Engineer: The target is a bacterial antitoxin: MGTMEDRIIVNPKIMLGKPVIKGTRITVEVILEKLAAGFTKEEILLDYPRLTEKDVHAVLEYASKLVRKLEPPKYAQTPFAKISR

The starting antibody Fv, numbered sequentially along each chain, is: VH: QVQLVQSGGEVKKPGASVKVSCKASGYTFTDYPISWVRQAPGQGLEWMGWIYAPDGRANYEQKFQGRVTMTTDTSTGTAYMELRSLTSDDTAVYYCARGLYDEDLDIYTDAFGVWGQGTTVTVSS VL: DIQLTQSPDSLAVSLGERATINCKSSQSLSLSDPDDSELAWYQQKPGQPPKLLIYWASTRASGVPDRFSGSGSGTDFTLTISSLQAEDVAVYYCQQDLLSRYTFGGGTKVDIK

The predicted pose of the binder on its target:
Amino acid sequence: MGTMEDRIIVNPKIMLGKPVIKGTRITVEVILEKLAAGFTKEEILLDYPRLTEKDVHAVLEYASKLVRKLEPPKYAQTPFAKISR
Amino acid sequence: QVQLVQSGGEVKKPGASVKVSCKASGYTFTDYPISWVRQAPGQGLEWMGWIYAPDGRANYEQKFQGRVTMTTDTSTGTAYMELRSLTSDDTAVYYCARGLYDEDLDIYTDAFGVWGQGTTVTVSS
Amino acid sequence: DIQLTQSPDSLAVSLGERATINCKSSQSLSLSDPDDSELAWYQQKPGQPPKLLIYWASTRASGVPDRFSGSGSGTDFTLTISSLQAEDVAVYYCQQDLLSRYTFGGGTKVDIK
């Protein structure tokens, strides 16, 4: 199994089931928010001593996969089309 | 059993350096950062920094930047804290500490569940 | 840096009575879940290292008696000793572990009245 997929877990007992980095209560969301605020990977790793560079990469990979699921298919299955059914 | 055992107390003159050791046992040393916390006589706890053995990353409290170096020896499971340019204000007990592992949730936290016994450093002219 | 302010500085409580210690943070200690907070409580007796009592604001560490409980979230936290015993005379510290430049409160000394 790829190390990036093994690094993000979902457990309903942890952070209400939000995706977290395995072994922590640090959510994918918090890391993405720090990156969006302009924090570098190196700065984030200073804030969270247990995190590694692979964990930050796993957050980005997880987000990329999530965004891919939201893209419409070639035949445009838009939110309005689903709502109208 | 999980233990952190520190080197013995030291008496230093102003301007000298001190290097305190912290030998870990009973767990995988590379799984946890080691923090250093000091306490001046009659005062509260003051976090100094942490060191993470696998990649050597360290983060130091602002007031110690430039005066402190934290290192590890992974082969012996030992962390070191060196404080340079000592003054009488550096007289304190110095502790190493390790975070906690919550077995129920499989989570590591930086709440310090394991502490060394402390190393007294006295700086006097 | 996150500042932690404890109150009171000292507290005298009769044996068997409840002791209440407060810790206030200069900024929220919650991650994405507003009910989760990165705050720990320690007990320290003279000549000893601190001992972890509570982590995640309310989770009791292993081996800690049930009379110790933590509560609060966000910026306001409380350590409660429900029935003070002689061995509970100590100084108590809160600590934030939300961000790596960790900070401690100034401490609260608890004595028997």

Analyst: All the structures and binding effects here are predicted by computation, not measured.

Engineer: What does heavy-chain Trp50→Glu/light-chain Asp36→Gly do?

Analyst: The tryptophan rests against target Leu46 and Pro49, and the aspartate forms a salt bridge with target Arg25. Predicted binding is weaker. Glutamate only grazes Pro49, glycine hardly reaches Arg25, and heavy-chain Asp31 and Pro33 also lose contacts. Losing either the hydrophobic cover or the charge pair could be responsible.

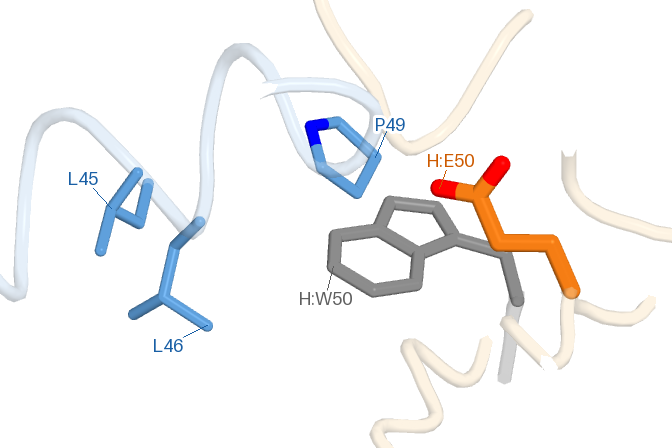
Heavy-chain Trp50→Glu, with the old side chain gray, the new one orange, and target Leu45, Leu46 and Pro49 blue. These views use one predicted model apiece and draw its polar contacts as dashes; the description keeps to bonds found in a majority of the models.

Engineer: And heavy-chain Leu105→Met/light-chain Asp36→Asn?

Analyst: The leucine touches target Lys13 and Ile14, while the aspartate pairs with target Arg25. Predicted binding is about the same, so the parent sequence stays. Methionine keeps only Lys13, and asparagine meets target Met15 and Arg25 without a salt bridge. A new bridge from heavy-chain Asp110 to target Arg50 may compensate.

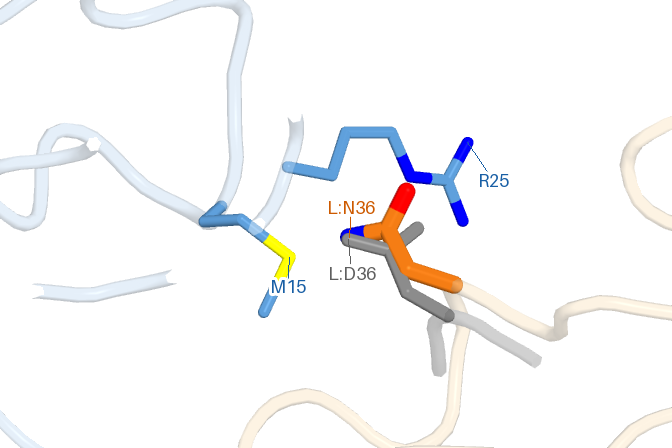
Light-chain Asp36→Asn beside target Met15 and Arg25.

Engineer: What about light-chain Leu29→Val?

Analyst: This leucine has no steady target contact. The mutation leaves predicted binding essentially unchanged. Valine makes none either, which probably explains the tolerance, although nearby contacts shift.

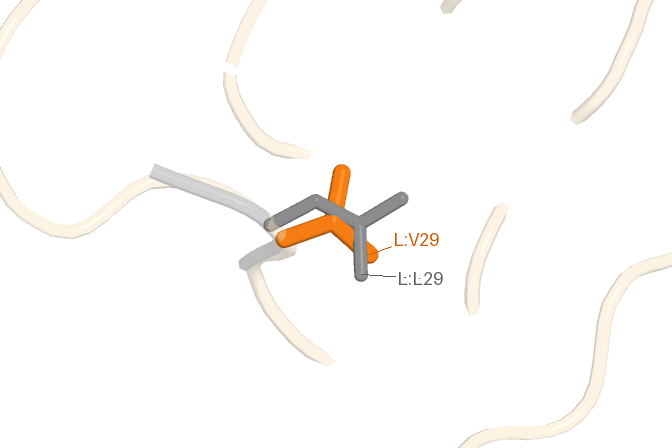
Light-chain Leu29→Val, with no target residue close enough to draw.

Engineer: How does heavy-chain Tyr32→Arg/Asp110→Phe fare?

Analyst: The tyrosine just brushes target Arg50, and the aspartate target Pro49. There is a large predicted loss. The complex cannot be modelled reliably, so no contacts explain it. Added positive charge near Arg50 or a poorly fitting ring are only possibilities.

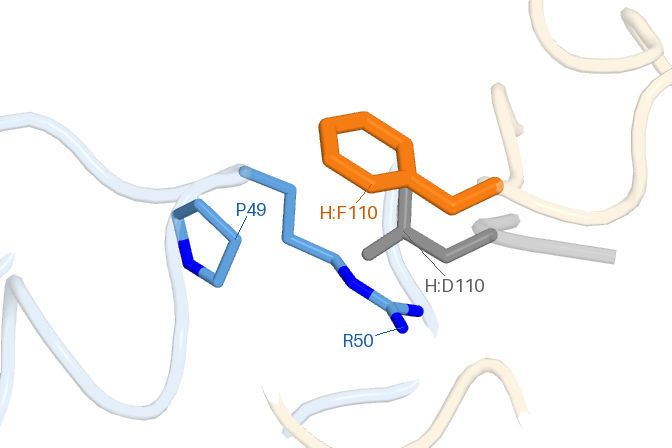
Heavy-chain Asp110→Phe with target Pro49 and Arg50.

Engineer: What happens with light-chain Asp36→Thr alone?

Analyst: This replaces the aspartate paired with target Arg25. Predicted binding holds about level, and the starting design remains the parent sequence. Threonine hydrogen-bonds to Arg25, while light-chain Ser32 loses its hydrogen bonds to the target. A neutral polar group seems sufficient, perhaps because light-chain Glu38 also pairs with that arginine.

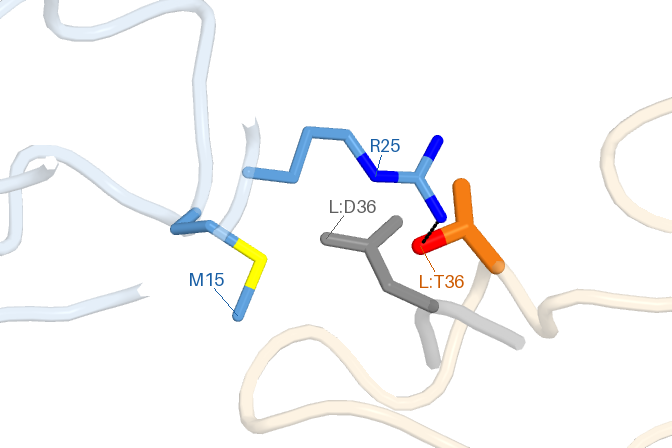
Light-chain Asp36→Thr near target Met15 and Arg25.

Engineer: And heavy-chain Asn59→Arg/light-chain Ser100→Gly?

Analyst: Both old residues hydrogen-bond to the backbone of target Leu46. The serine also lies against target Asp47 and shares a backbone hydrogen bond with it. Predicted binding is stronger, and this design becomes the parent sequence. Arginine keeps the Leu46 bond and adds a salt bridge to Asp47, while glycine retains the Asp47 backbone bond. The charge pair or glycine's flexibility could help, but this design cannot separate them.

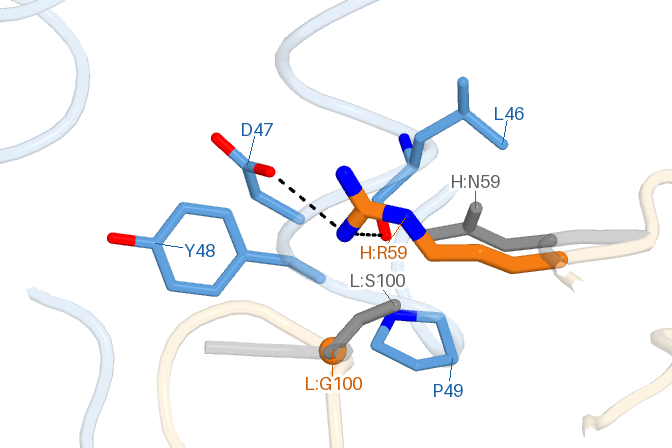
Light-chain Ser100→Gly/heavy-chain Asn59→Arg around target Leu46, Asp47, Tyr48 and Pro49.

Engineer: What comes of heavy-chain Leu105→Glu/Ile107→Pro?

Analyst: The leucine now only skims target Lys13 and Ile14, whereas the isoleucine spans target Ile14, Gly23, Thr24 and Arg25. The result is a predicted loss. Glutamate finds no steady partner, and proline reaches only Ile14 and Thr24. Reduced packing or a constrained CDR-H3 backbone may be the cause, though the new charge could also matter.

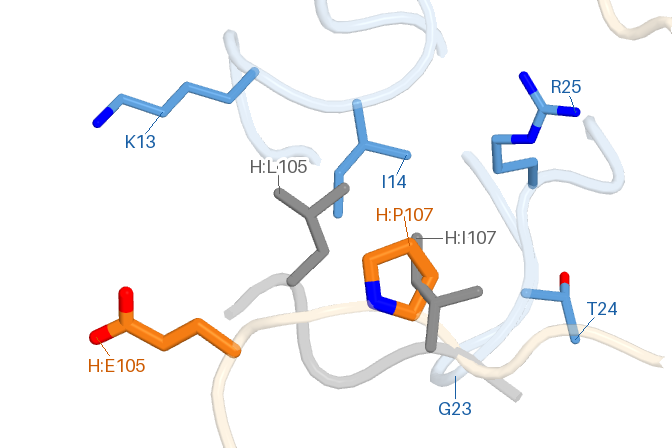
Heavy-chain Leu105→Glu/Ile107→Pro with target Lys13, Ile14, Gly23, Thr24 and Arg25.

Engineer: How about heavy-chain Arg59→Asn/light-chain Asp35→Gly?

Analyst: The arginine engages target Leu46 and Asp47, and the light-chain aspartate has no steady contact. Predicted binding hardly moves, so the parent sequence is retained. Asparagine preserves the Leu46 contacts, and light-chain Arg101 takes over the salt bridge to Asp47. That suggests the positive partner can come from either chain.

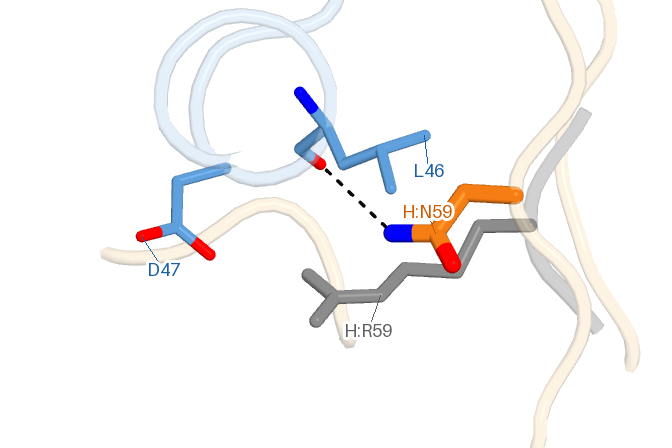
Heavy-chain Arg59→Asn beside target Leu46 and Asp47.

Engineer: What does heavy-chain Pro33→Val do?

Analyst: This CDR-H1 proline sits against target Pro49 and Arg50. The mutation brings a predicted gain and joins the parent sequence. Valine keeps only Pro49, while heavy-chain Tyr52 shifts from target Thr52 to Arg50. Removing proline's backbone constraint while keeping a small hydrophobic group may let the neighbours settle better.

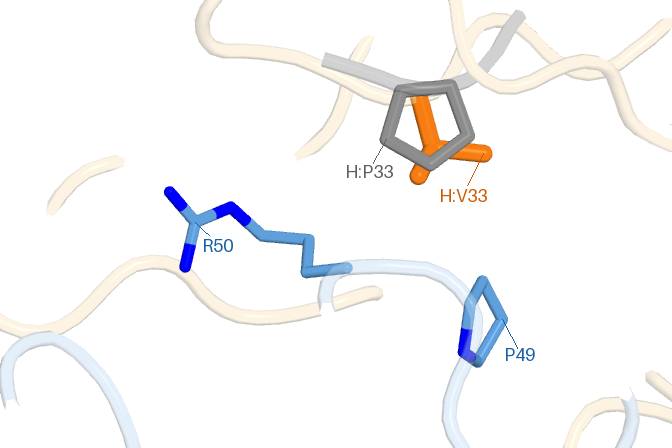
Heavy-chain Pro33→Val next to target Pro49 and Arg50.

Engineer: And light-chain Pro34→Val?

Analyst: This CDR-L1 proline contacts target Met15 and Leu16. Predicted binding is much the same, and the mutation is not kept. Valine covers both residues and also reaches target Lys18, with which light-chain Asp33 trades a backbone hydrogen bond for a salt bridge. One small hydrophobic group apparently stands in for the other.

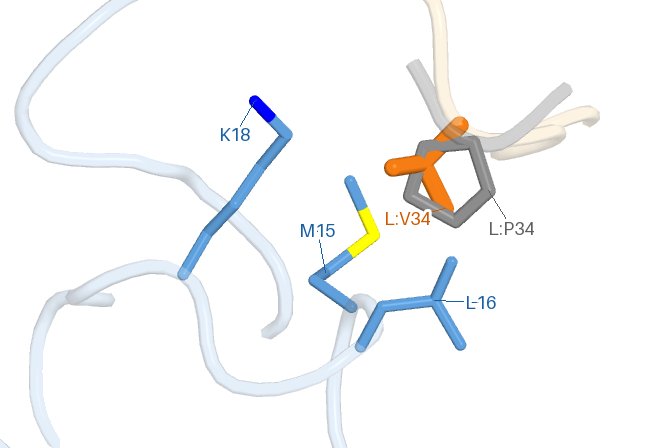
Light-chain Pro34→Val with target Met15, Leu16 and Lys18.

Engineer: What is the effect of heavy-chain Arg57→Leu?

Analyst: The arginine leans on target Leu45 and hydrogen-bonds to the target backbone at Leu45, Pro49 and Leu51. Predicted binding weakens. The new leucine touches target Leu45 and Leu46, but its side chain cannot donate hydrogen bonds. This stretch probably needs partners for its backbone carbonyls more than extra hydrophobic cover.

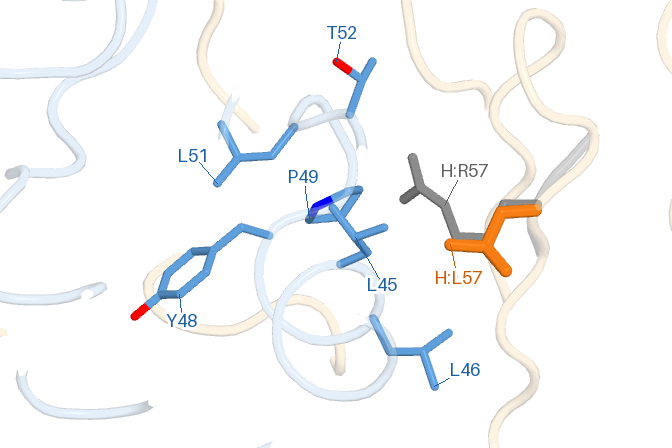
Heavy-chain Arg57→Leu among target residues including Leu45, Leu46, Pro49 and Leu51.

Engineer: What about light-chain Pro34→Asp?

Analyst: The proline again starts against target Met15 and Leu16. There is no clear predicted change, so it stays. Aspartate only grazes Leu16. Together with the valine result, this suggests that packing here contributes little.

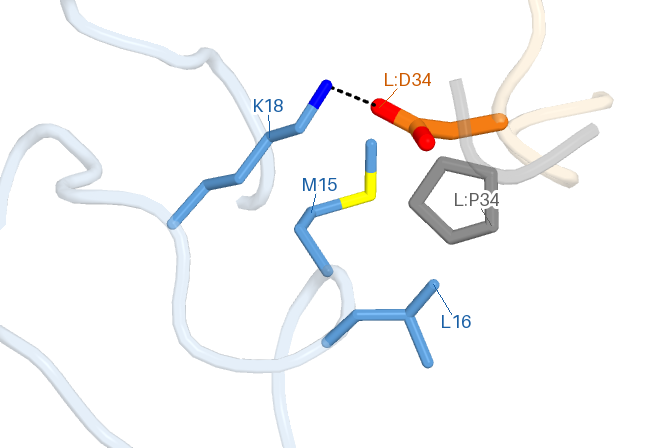
Light-chain Pro34→Asp near target Met15, Leu16 and Lys18.

Engineer: How does heavy-chain Leu105→Gln/light-chain Asp33→His compare?

Analyst: The leucine touches target Ile14, and the aspartate has a backbone hydrogen bond with target Lys18. This design shows weaker predicted binding. Glutamine scarcely meets Ile14, and histidine contacts target Leu16 in place of light-chain Pro34. The Lys18 bond also vanishes in designs with no predicted loss, so reduced hydrophobic contact or the histidine's bulk seems a likelier cause.

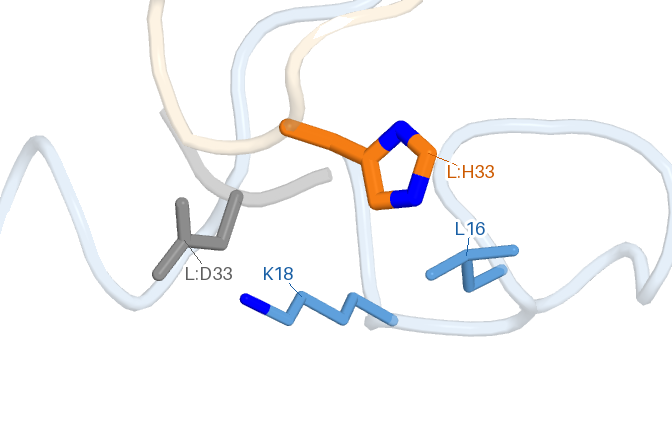
Light-chain Asp33→His beside target Leu16 and Lys18.

Engineer: And light-chain Gly100→Tyr?

Analyst: Glycine bonds backbone to backbone with target Asp47. Replacing it gives a predicted loss. Tyrosine contacts target Ile26, Asp47, Tyr48 and Pro49, yet the hydrogen bond disappears and light-chain Leu99 leaves Asp47. The ring probably pushes CDR-L3 out of position, at a cost its extra contacts do not repay.

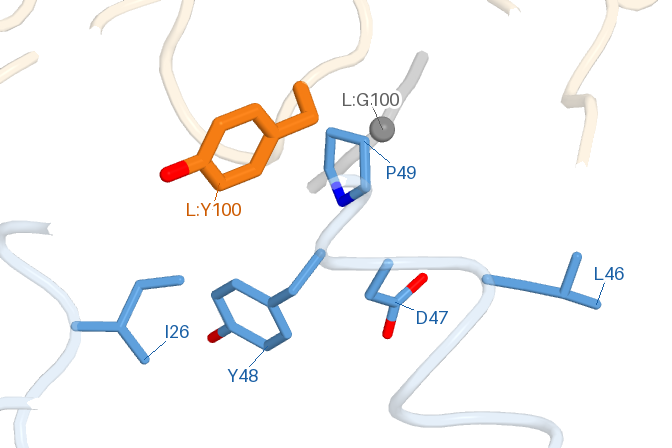
Light-chain Gly100→Tyr with target Ile26, Leu46, Asp47, Tyr48 and Pro49.

Engineer: What happens with heavy-chain Asp106→Gln/light-chain Gly100→Tyr?

Analyst: The aspartate lightly touches target Lys22 and Gly23, and the glycine has its bond to target Asp47. Predicted binding is weaker than for the parent sequence. Glutamine brushes Gly23, while tyrosine meets target Tyr48 and Pro49. The same Asp47 contacts are lost, so the tyrosine is the likely cause, given its effect alone.

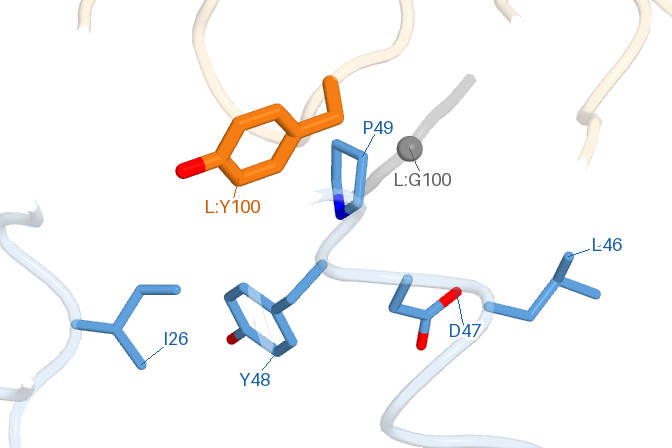
Light-chain Gly100→Tyr in the paired design, near target Ile26, Leu46, Asp47, Tyr48 and Pro49.

Engineer: What does light-chain Leu31→Met change?

Analyst: The leucine makes glancing contact with target Arg25, Ile26, Val30 and Tyr48. Predicted binding stays similar, and the parent sequence stands. Methionine has no steady contact, but there was probably little to lose.

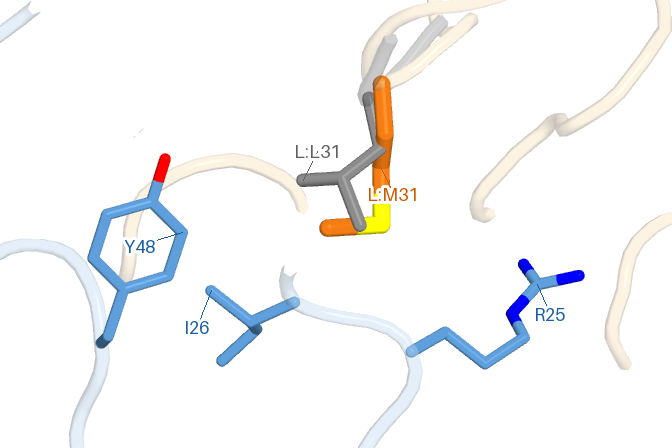
Light-chain Leu31→Met near target Arg25, Ile26 and Tyr48.

Engineer: And light-chain Leu99→Ile?

Analyst: The leucine lies against target Asp47. Predicted binding strengthens, and the mutation is carried forward. Isoleucine keeps that contact. Light-chain Leu31 now settles on target Val30 and light-chain Ser32 engages target Lys18, while light-chain Asp33 and Pro34 each lose a contact. Branching nearer the backbone may reposition CDR-L1, but the local contact does not explain the gain.

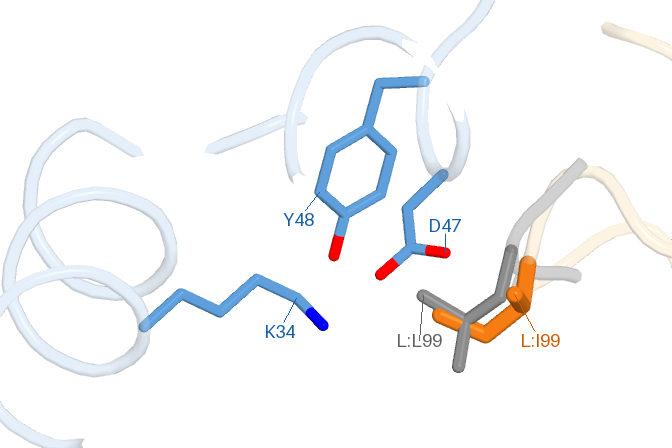
Light-chain Leu99→Ile with target Lys34, Asp47 and Tyr48.

Engineer: Which design is best overall?

Analyst: The one with heavy-chain Pro33→Val/Asn59→Arg and light-chain Leu99→Ile/Ser100→Gly. Its predicted binding is far stronger than the starting design's, and its interface is modelled with confidence.

Its sequence is: VH: QVQLVQSGGEVKKPGASVKVSCKASGYTFTDYVISWVRQAPGQGLEWMGWIYAPDGRARYEQKFQGRVTMTTDTSTGTAYMELRSLTSDDTAVYYCARGLYDEDLDIYTDAFGVWGQGTTVTVSS VL: DIQLTQSPDSLAVSLGERATINCKSSQSLSLSDPDDSELAWYQQKPGQPPKLLIYWASTRASGVPDRFSGSGSGTDFTLTISSLQAEDVAVYYCQQDLIGRYTFGGGTKVDIK

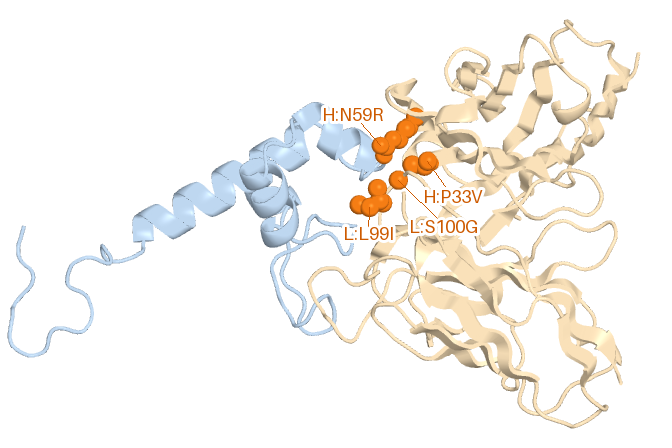
The whole final complex, with the target pale blue, the binder pale orange and side chains that differ from the start as orange spheres.

Engineer: What does this target want from a binder?

Analyst: The predictions favor a close fit to the target stretch from Leu45 to Leu51. Heavy-chain Arg57 donates hydrogen bonds to its backbone, while aromatic Trp50 and small hydrophobic Val33 on the same chain cover target Pro49. Target Asp47 is best served by branched light-chain Ile99, a backbone bond from a tiny residue at light-chain 100, and a nearby positive charge such as heavy-chain Arg59.

Around target Ile14, they favor hydrophobic side chains at heavy-chain 105 and 107, though that evidence comes from paired mutations. Target Arg25 sits with light-chain Glu38 and Trp56, and accepts an acidic or neutral polar partner at light-chain 36. Light-chain 29, 31 and 34 tolerate the mutations tried.

The predictions argue against trading backbone hydrogen bonds for packing, as with leucine at heavy-chain 57 or tyrosine at light-chain 100. They also disfavor heavy-chain Trp50→Glu/light-chain Asp36→Gly and, most sharply, heavy-chain Tyr32→Arg/Asp110→Phe.